# Designing a minibinder for a bacterial coil-containing protein

The target is a bacterial coil-containing protein, or possibly one domain of it.

Target sequence: MSEEVIKELEQRMAEIETLKSELWEQGQYDPMMEAEYWDCQIVIKQMKEGDQADVSDLEQKKHNGMIAAQQQIHKAAQEKK

The site is mostly helical, with adjoining loops, and mixes nonpolar and charged side chains. The binder has 70 residues.

Starting sequence: MKFSSDFTAEEFAELLEKTSSDEDLRRLYFALREALERADVKRKVEYLAVIKRINPRALNRKLFYVTIPQ

Modelled complex:
């Protein structure tokens, strides 16, 4: 159960890394794919360490990745006003 | 259609099959993410399987992606 599921989640993370690189080359970013990536890591940690595993660092990385893209857009919009 | 964060992953998957509009897909996604955040690890795995099906469709529809100004 857990080993096979972990492998599937790791495969999904690798797929997202590839998609993220392709989008980045086109100047694009998908915060929902970023959120999925970190959710996969969170679940992997919880499966390995238990439901009570401390995932606060991973949650912060998820939040930061989503916020960083939004901040760049906000700065660009302000400068063009 | 009703979008509740109390739905099971199976219920979300059934709703996804019926979801045809961008607005409904967005509402489904955010309810599903709320359910994911509250779930234990077993249910998180199930919800992530549905998210894996949603995210390529949302990207193809350009629902959430942003263009980074360079």

All structures and binding effects here, however plausible, are computed predictions, not measurements. Each design is compared with the parent sequence, the best so far, and its changes carry forward only where stated. Residues are the binder's unless marked as the target's.

1. Are tryptophan in place of Lys44, isoleucine in place of Phe64 and phenylalanine in place of Ile68 likely to hurt binding? The old residues touch target Val43 and Gln46, target Met32, and target Trp24, Gly27 and Tyr29, respectively. Result: Yes, predicted binding falls sharply. No reliable pose emerges, so contacts cannot identify the cause.

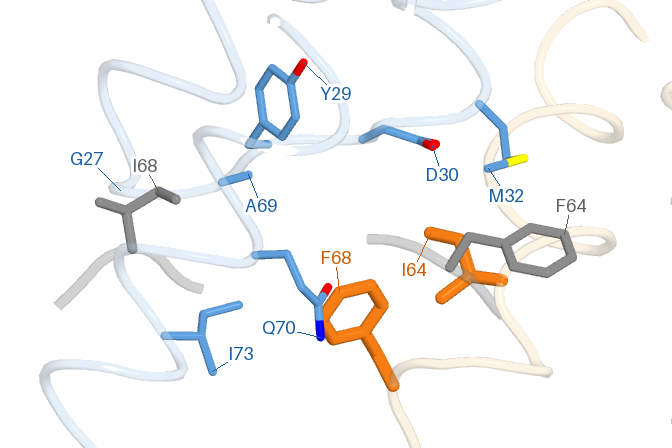
Phenylalanine in place of Ile68 and isoleucine in place of Phe64, overlaid on the parent's pose near target Tyr29 and Met32, with old side chains gray, new ones orange and target residues blue. The close-ups each come from a single predicted structure, whose polar contacts are dashed; a bond that most other predictions lack is treated as absent in the text.

2. Are phenylalanine in place of Tyr65 and prolines in place of Val66 and Thr67 likely to strengthen binding? This loop runs along target Gly27 to Asp30, with Val66 hydrogen-bonded to target Tyr29 through the backbone. Result: No, the prediction is about neutral. The binder shifts, bringing Phe65 to target Met32 and Pro67 to target Met66. New packing may offset the loop's lost backbone bonds.

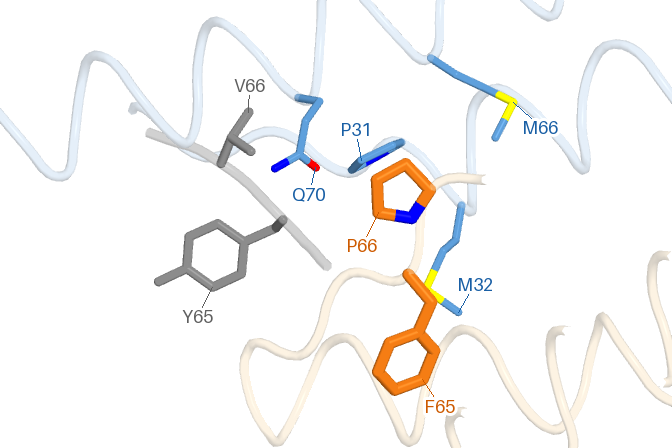
Proline in place of Val66 and phenylalanine in place of Tyr65 near target Pro31 and Met32, with the parent overlaid on the new pose.

3. What happens with tryptophan in place of Glu37, asparagine in place of Asp40 and tyrosine in place of Asn55? Glu37 pairs with target Lys62, Asp40 lies near target Asp51, and Asn55 hydrogen-bonds to target Met32 and Glu36. Result: Predicted binding decreases. Tyr55 bonds to the backbone of target Met32 and Met33, but no longer to target Glu36. Trp37 gives up the salt bridge, which may contribute.

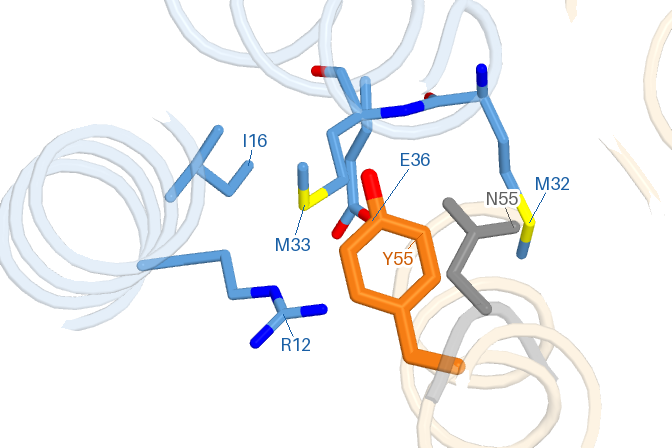
Tyrosine in place of Asn55, beside target Met32, Met33 and Glu36.

4. Would valine in place of Ile51 and phenylalanines in place of Asn55 and Ile68 hurt the interaction? Ile51 and Asn55 contact target Glu36, while Ile68 rests against target Trp24 and Tyr29. Result: No, modelled binding stays about the same. Val51 keeps its contact and Phe68 still meets target Trp24. Phe55 reaches target Leu19, perhaps compensating for its lost hydrogen bonds.

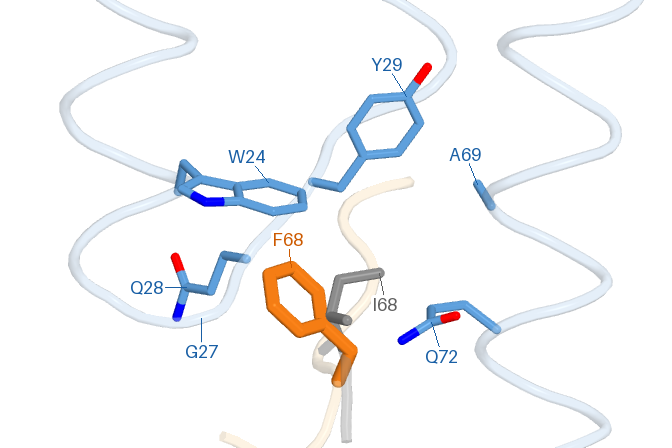
Phenylalanine in place of Ile68, near target Trp24, Gly27 and Gln28.

5. Would threonine in place of Val41, arginine in place of Lys52 and aspartate in place of Ile68 strengthen binding? Val41 touches target Gln46 and Met47, Lys52 target Arg12, and Ile68 target Trp24 and Tyr29. Result: No, little difference is predicted. Thr41 hydrogen-bonds to target Asp51 and Arg52 pairs with target Glu15, but Asp68 and Val66 lose contacts. Gains and losses may cancel.

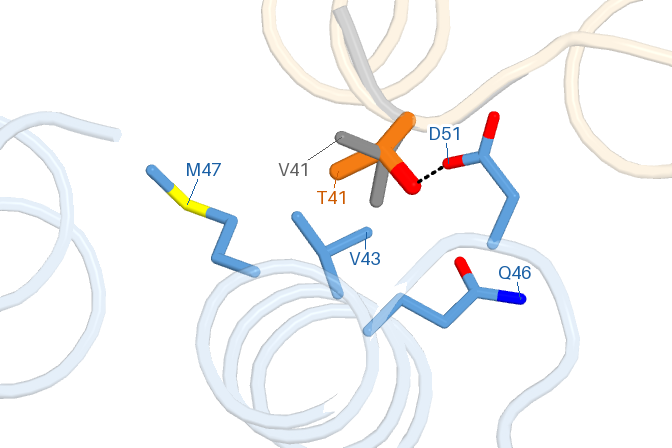
Threonine in place of Val41, near target Gln46, Met47 and Asp51.

6. What follows from phenylalanine in place of Leu36, threonine in place of Val41 and phenylalanine in place of Tyr65? Leu36 meets target Asp39, Val41 target Gln46 and Met47, and Tyr65 target Gln28 and Asp30. Result: Predicted binding stays roughly put. Phe36 extends to target Val43 and Thr41 bonds to target Asp51, while Phe65 leaves target Asp30. Extra contacts evidently need not improve a design.

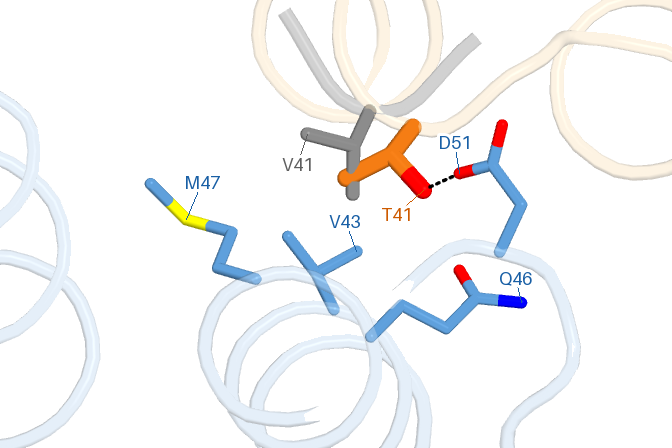
Threonine in place of Val41, near target Val43 and Asp51.

7. Are phenylalanine in place of Leu36, arginine in place of Lys52 and leucine in place of Ile54 likely to hurt? Leu36 lies against target Asp39 and Lys52 against target Arg12, while Ile54 has no lasting contact. Result: No, they are predicted to help, and this becomes the parent sequence. The larger Phe36 adds target Val43, and Arg52 forms a salt bridge with target Glu15 despite the nearby positive target Arg12. Both may help, but each has appeared in a neutral design and Leu54 gains no contact, so no single change earns the credit.

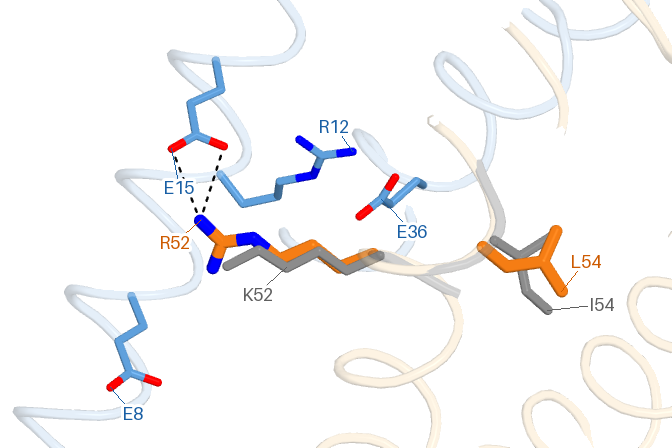
Arginine in place of Lys52 and leucine in place of Ile54, with target Arg12, Glu15 and Glu36.

8. Are alanine in place of Leu15, aspartate in place of Glu37 and proline in place of Thr67 likely to strengthen binding? Leu15 has no target partner, Glu37 pairs with target Lys62, and Thr67 grazes target Gly27, Gln28 and Ile73. Result: No, predicted binding weakens. Asp37 keeps the salt bridge, while Leu48 loses target Val43. The contacts offer no clear explanation.

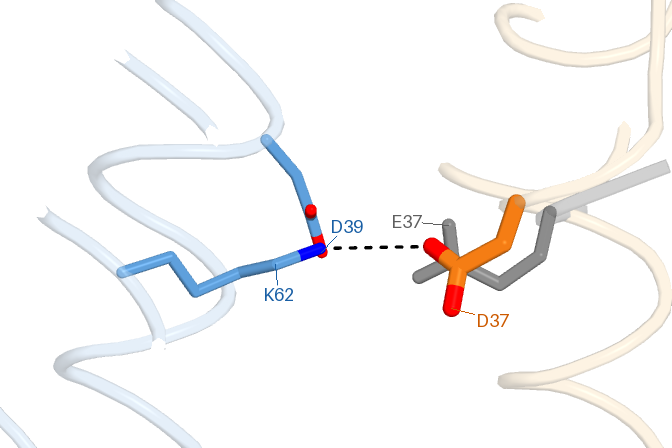
Aspartate in place of Glu37, near target Asp39 and Lys62.

9. What happens with alanine in place of Glu17, glutamine in place of Arg33 and phenylalanine in place of Tyr65? Glu17 has no target partner, Arg33 pairs with target Asp39, and Tyr65 touches target Gln28 and Asp30. Result: Computed binding decreases. Gln33 hydrogen-bonds to target Asp39 and Lys62, and Phe65 trades target Asp30 for target Leu23. Leu48 again loses target Val43, a possible cost.

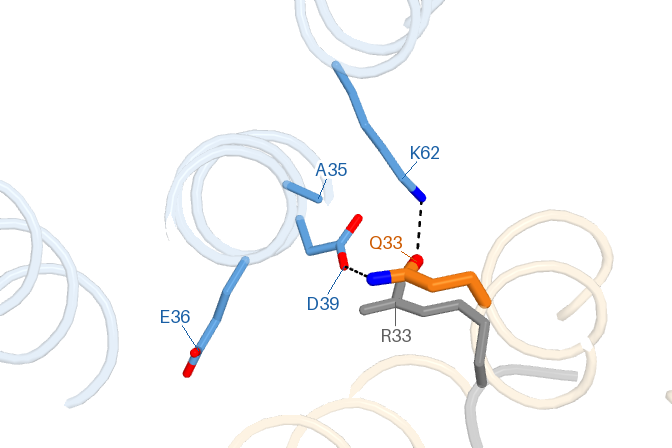
Glutamine in place of Arg33, near target Asp39 and Lys62.

10. Would alanine in place of Lys18, proline in place of Asp40 and serine in place of Phe64 hurt? Lys18 makes no lasting contact, Asp40 sits near the like-charged target Asp51, and Phe64 leans on target Met32. Result: Yes, they are expected to. The binder shifts, Ser64 finds no stable partner, and Val66 loses its backbone bond to target Tyr29. The rearrangement may be responsible, but its source is unclear.

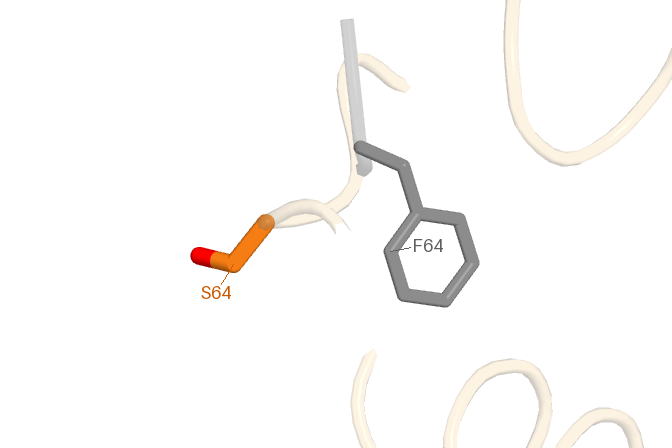
Serine in place of Phe64, with the parent overlaid on the new pose.

11. Would alanine in place of Leu15, aspartate in place of Pro56 and serine in place of Phe64 strengthen binding? Leu15 lacks a target partner, Pro56 brushes target Arg12 and Met33, and Phe64 contacts target Met32. Result: Yes, predicted binding improves, giving a new parent sequence. The pose shifts, Ser64 grazes target Asp30, and Asp56 forms a salt bridge with target Arg12. That pairing is a plausible reason, since the other changes have each appeared in poorer designs, but it is not tested alone.

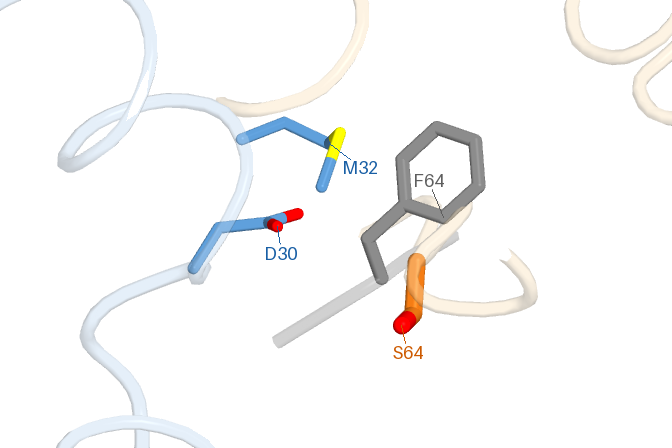
Serine in place of Phe64, near target Asp30 and Met32.

12. What comes of leucine in place of Phe36, aspartate in place of Glu37 and tyrosine in place of Arg52? Phe36 covers target Asp39 and Val43, while Glu37 and Arg52 pair with target Lys62 and Glu15, respectively. Result: Predicted binding decreases. Leu36 misses target Val43, and Tyr52 only rests against target Arg12. Both salt bridges vanish, as does that of Asp56, so poorer charge pairing probably contributes.

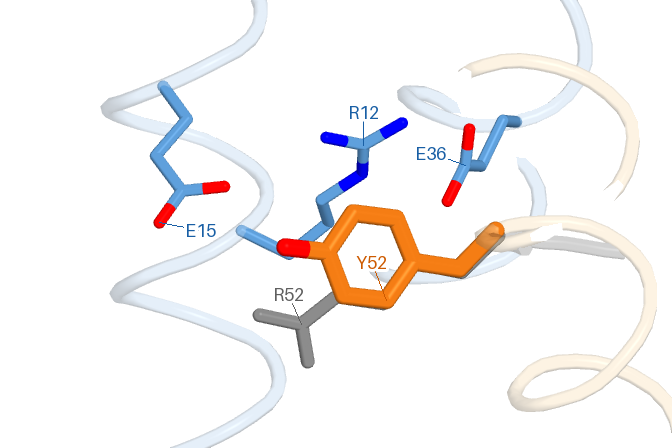
Tyrosine in place of Arg52, near target Arg12 and Glu15.

13. Are asparagine in place of Phe36, methionine in place of Lys44 and isoleucine in place of Leu48 likely to hurt? All three old residues press against target Val43. Result: Yes, the predicted loss is large. No dependable pose remains. Altering polarity, charge and branching together may disrupt this cluster, though the blame cannot be divided.

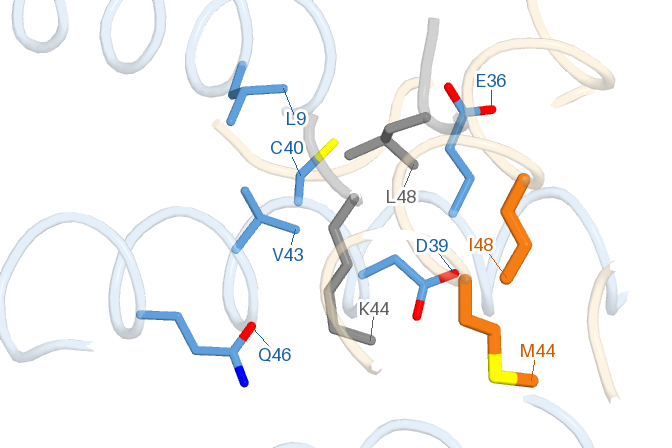
Isoleucine in place of Leu48 and methionine in place of Lys44, overlaid on the parent's pose near target Asp39, Val43 and Gln46.

14. Are tyrosines in place of Asn55, Val66 and Gln70 likely to strengthen binding? Asn55 hydrogen-bonds to target Met32 and Glu36, while Val66 and Gln70 skim target Asp30 and His63, respectively. Result: No, modelled binding weakens greatly. Tyr55 keeps its packing without those bonds, the other tyrosines add little, and Ile51 loses target Glu36. Tyrosine may fit position 55 poorly, as design 3 also suggests, although design 4 tolerates phenylalanine.

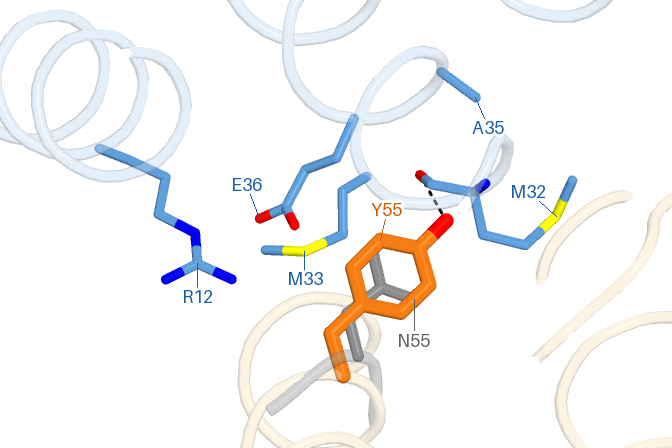
Tyrosine in place of Asn55, near target Met32, Met33 and Glu36.

15. What happens with tyrosines in place of Arg33 and Leu63, and phenylalanine in place of Tyr65? Arg33 pairs with target Asp39, Leu63 grazes target Asp30, and Tyr65 now touches target Met32. Result: Predicted binding decreases. Tyr33 hydrogen-bonds to target Asp39, Tyr63 finds no partner, and Phe65 moves to target Ile73. Asn55 loses target Met33, so looser packing on the target's methionines may matter.

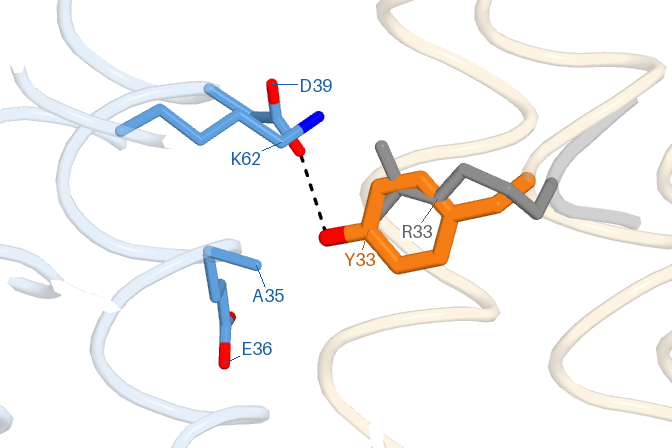
Tyrosine in place of Arg33, near target Asp39 and Lys62.

16. Would glutamine in place of Arg33, alanine in place of Asn60 and proline in place of Val66 hurt? Arg33 pairs with target Asp39 but lies near the positive target Lys62, Asn60 has no target partner, and Val66 brushes target Asp30. Result: No, they are predicted to help, and this becomes the parent sequence. Gln33 hydrogen-bonds to target Asp39 and Lys62, while Ala60 and Pro66 make no lasting contact. Arg26 gains a salt bridge with target Asp30, and Tyr29 bonds to the backbone of target Met32. Neutral glutamine may relieve repulsion, but design 9 suggests that any benefit depends on context.

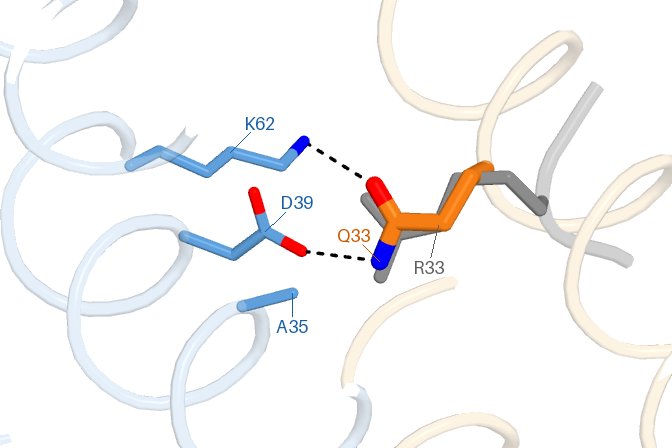
Glutamine in place of Arg33, with target Ala35, Asp39 and Lys62.

17. Would threonine in place of Arg57, phenylalanine in place of Tyr65 and proline in place of Thr67 strengthen binding? Arg57 and Tyr65 have no stable contacts, and Thr67 skims target Gln28. Result: No, the prediction is about neutral. Phe65 meets target Gln28, Asp30 and Ile73, while Thr57 and Pro67 find no partners. Packing by this loop may count for little.

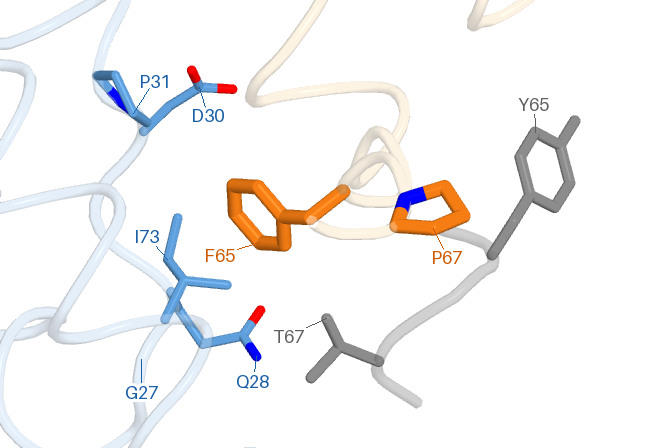
Phenylalanine in place of Tyr65 and proline in place of Thr67 near target Gln28, Asp30 and Ile73, with the parent overlaid on the new pose.

Design 16 is the best overall, with predicted binding far better than the start. It carries Phe36, Arg52 and Leu54 from design 7, Ala15, Asp56 and Ser64 from design 11, and its own Gln33, Ala60 and Pro66.

Final sequence: MKFSSDFTAEEFAEALEKTSSDEDLRRLYFALQEAFERADVKRKVEYLAVIRRLNDRALARKLSYPTIPQ

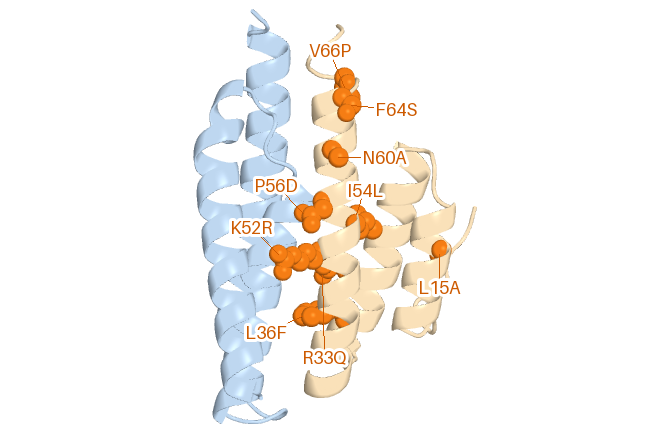
The final complex, with the target pale blue, the binder pale orange and side chains that differ from the start as orange spheres.

What does this target want from a binder? The predictions favor an interface carried by the binder's second and third helices. Aromatic Phe36, long-chained Lys44 and nonpolar Leu48 surround target Val43, with Val41 and Val45 packing nearby. Tyr29, Leu54 and Asn55 gather around target Met32, where the small amide of Asn55 also bonds to target Glu36.

Around this packing, they favor complementary charges: Arg52 for target Glu8 and Glu15, Asp56 for target Arg12, Glu37 for target Lys62, and Arg26 for target Asp30. Between the oppositely charged target Asp39 and Lys62, neutral Gln33 can serve both.

The predictions discourage remodelling positions 36, 44 and 48 together, replacing Glu37, or putting tyrosine at 55, and they show little reward for extra packing by the binder's terminal loop. Because the changes always come in groups, each preference remains an inference.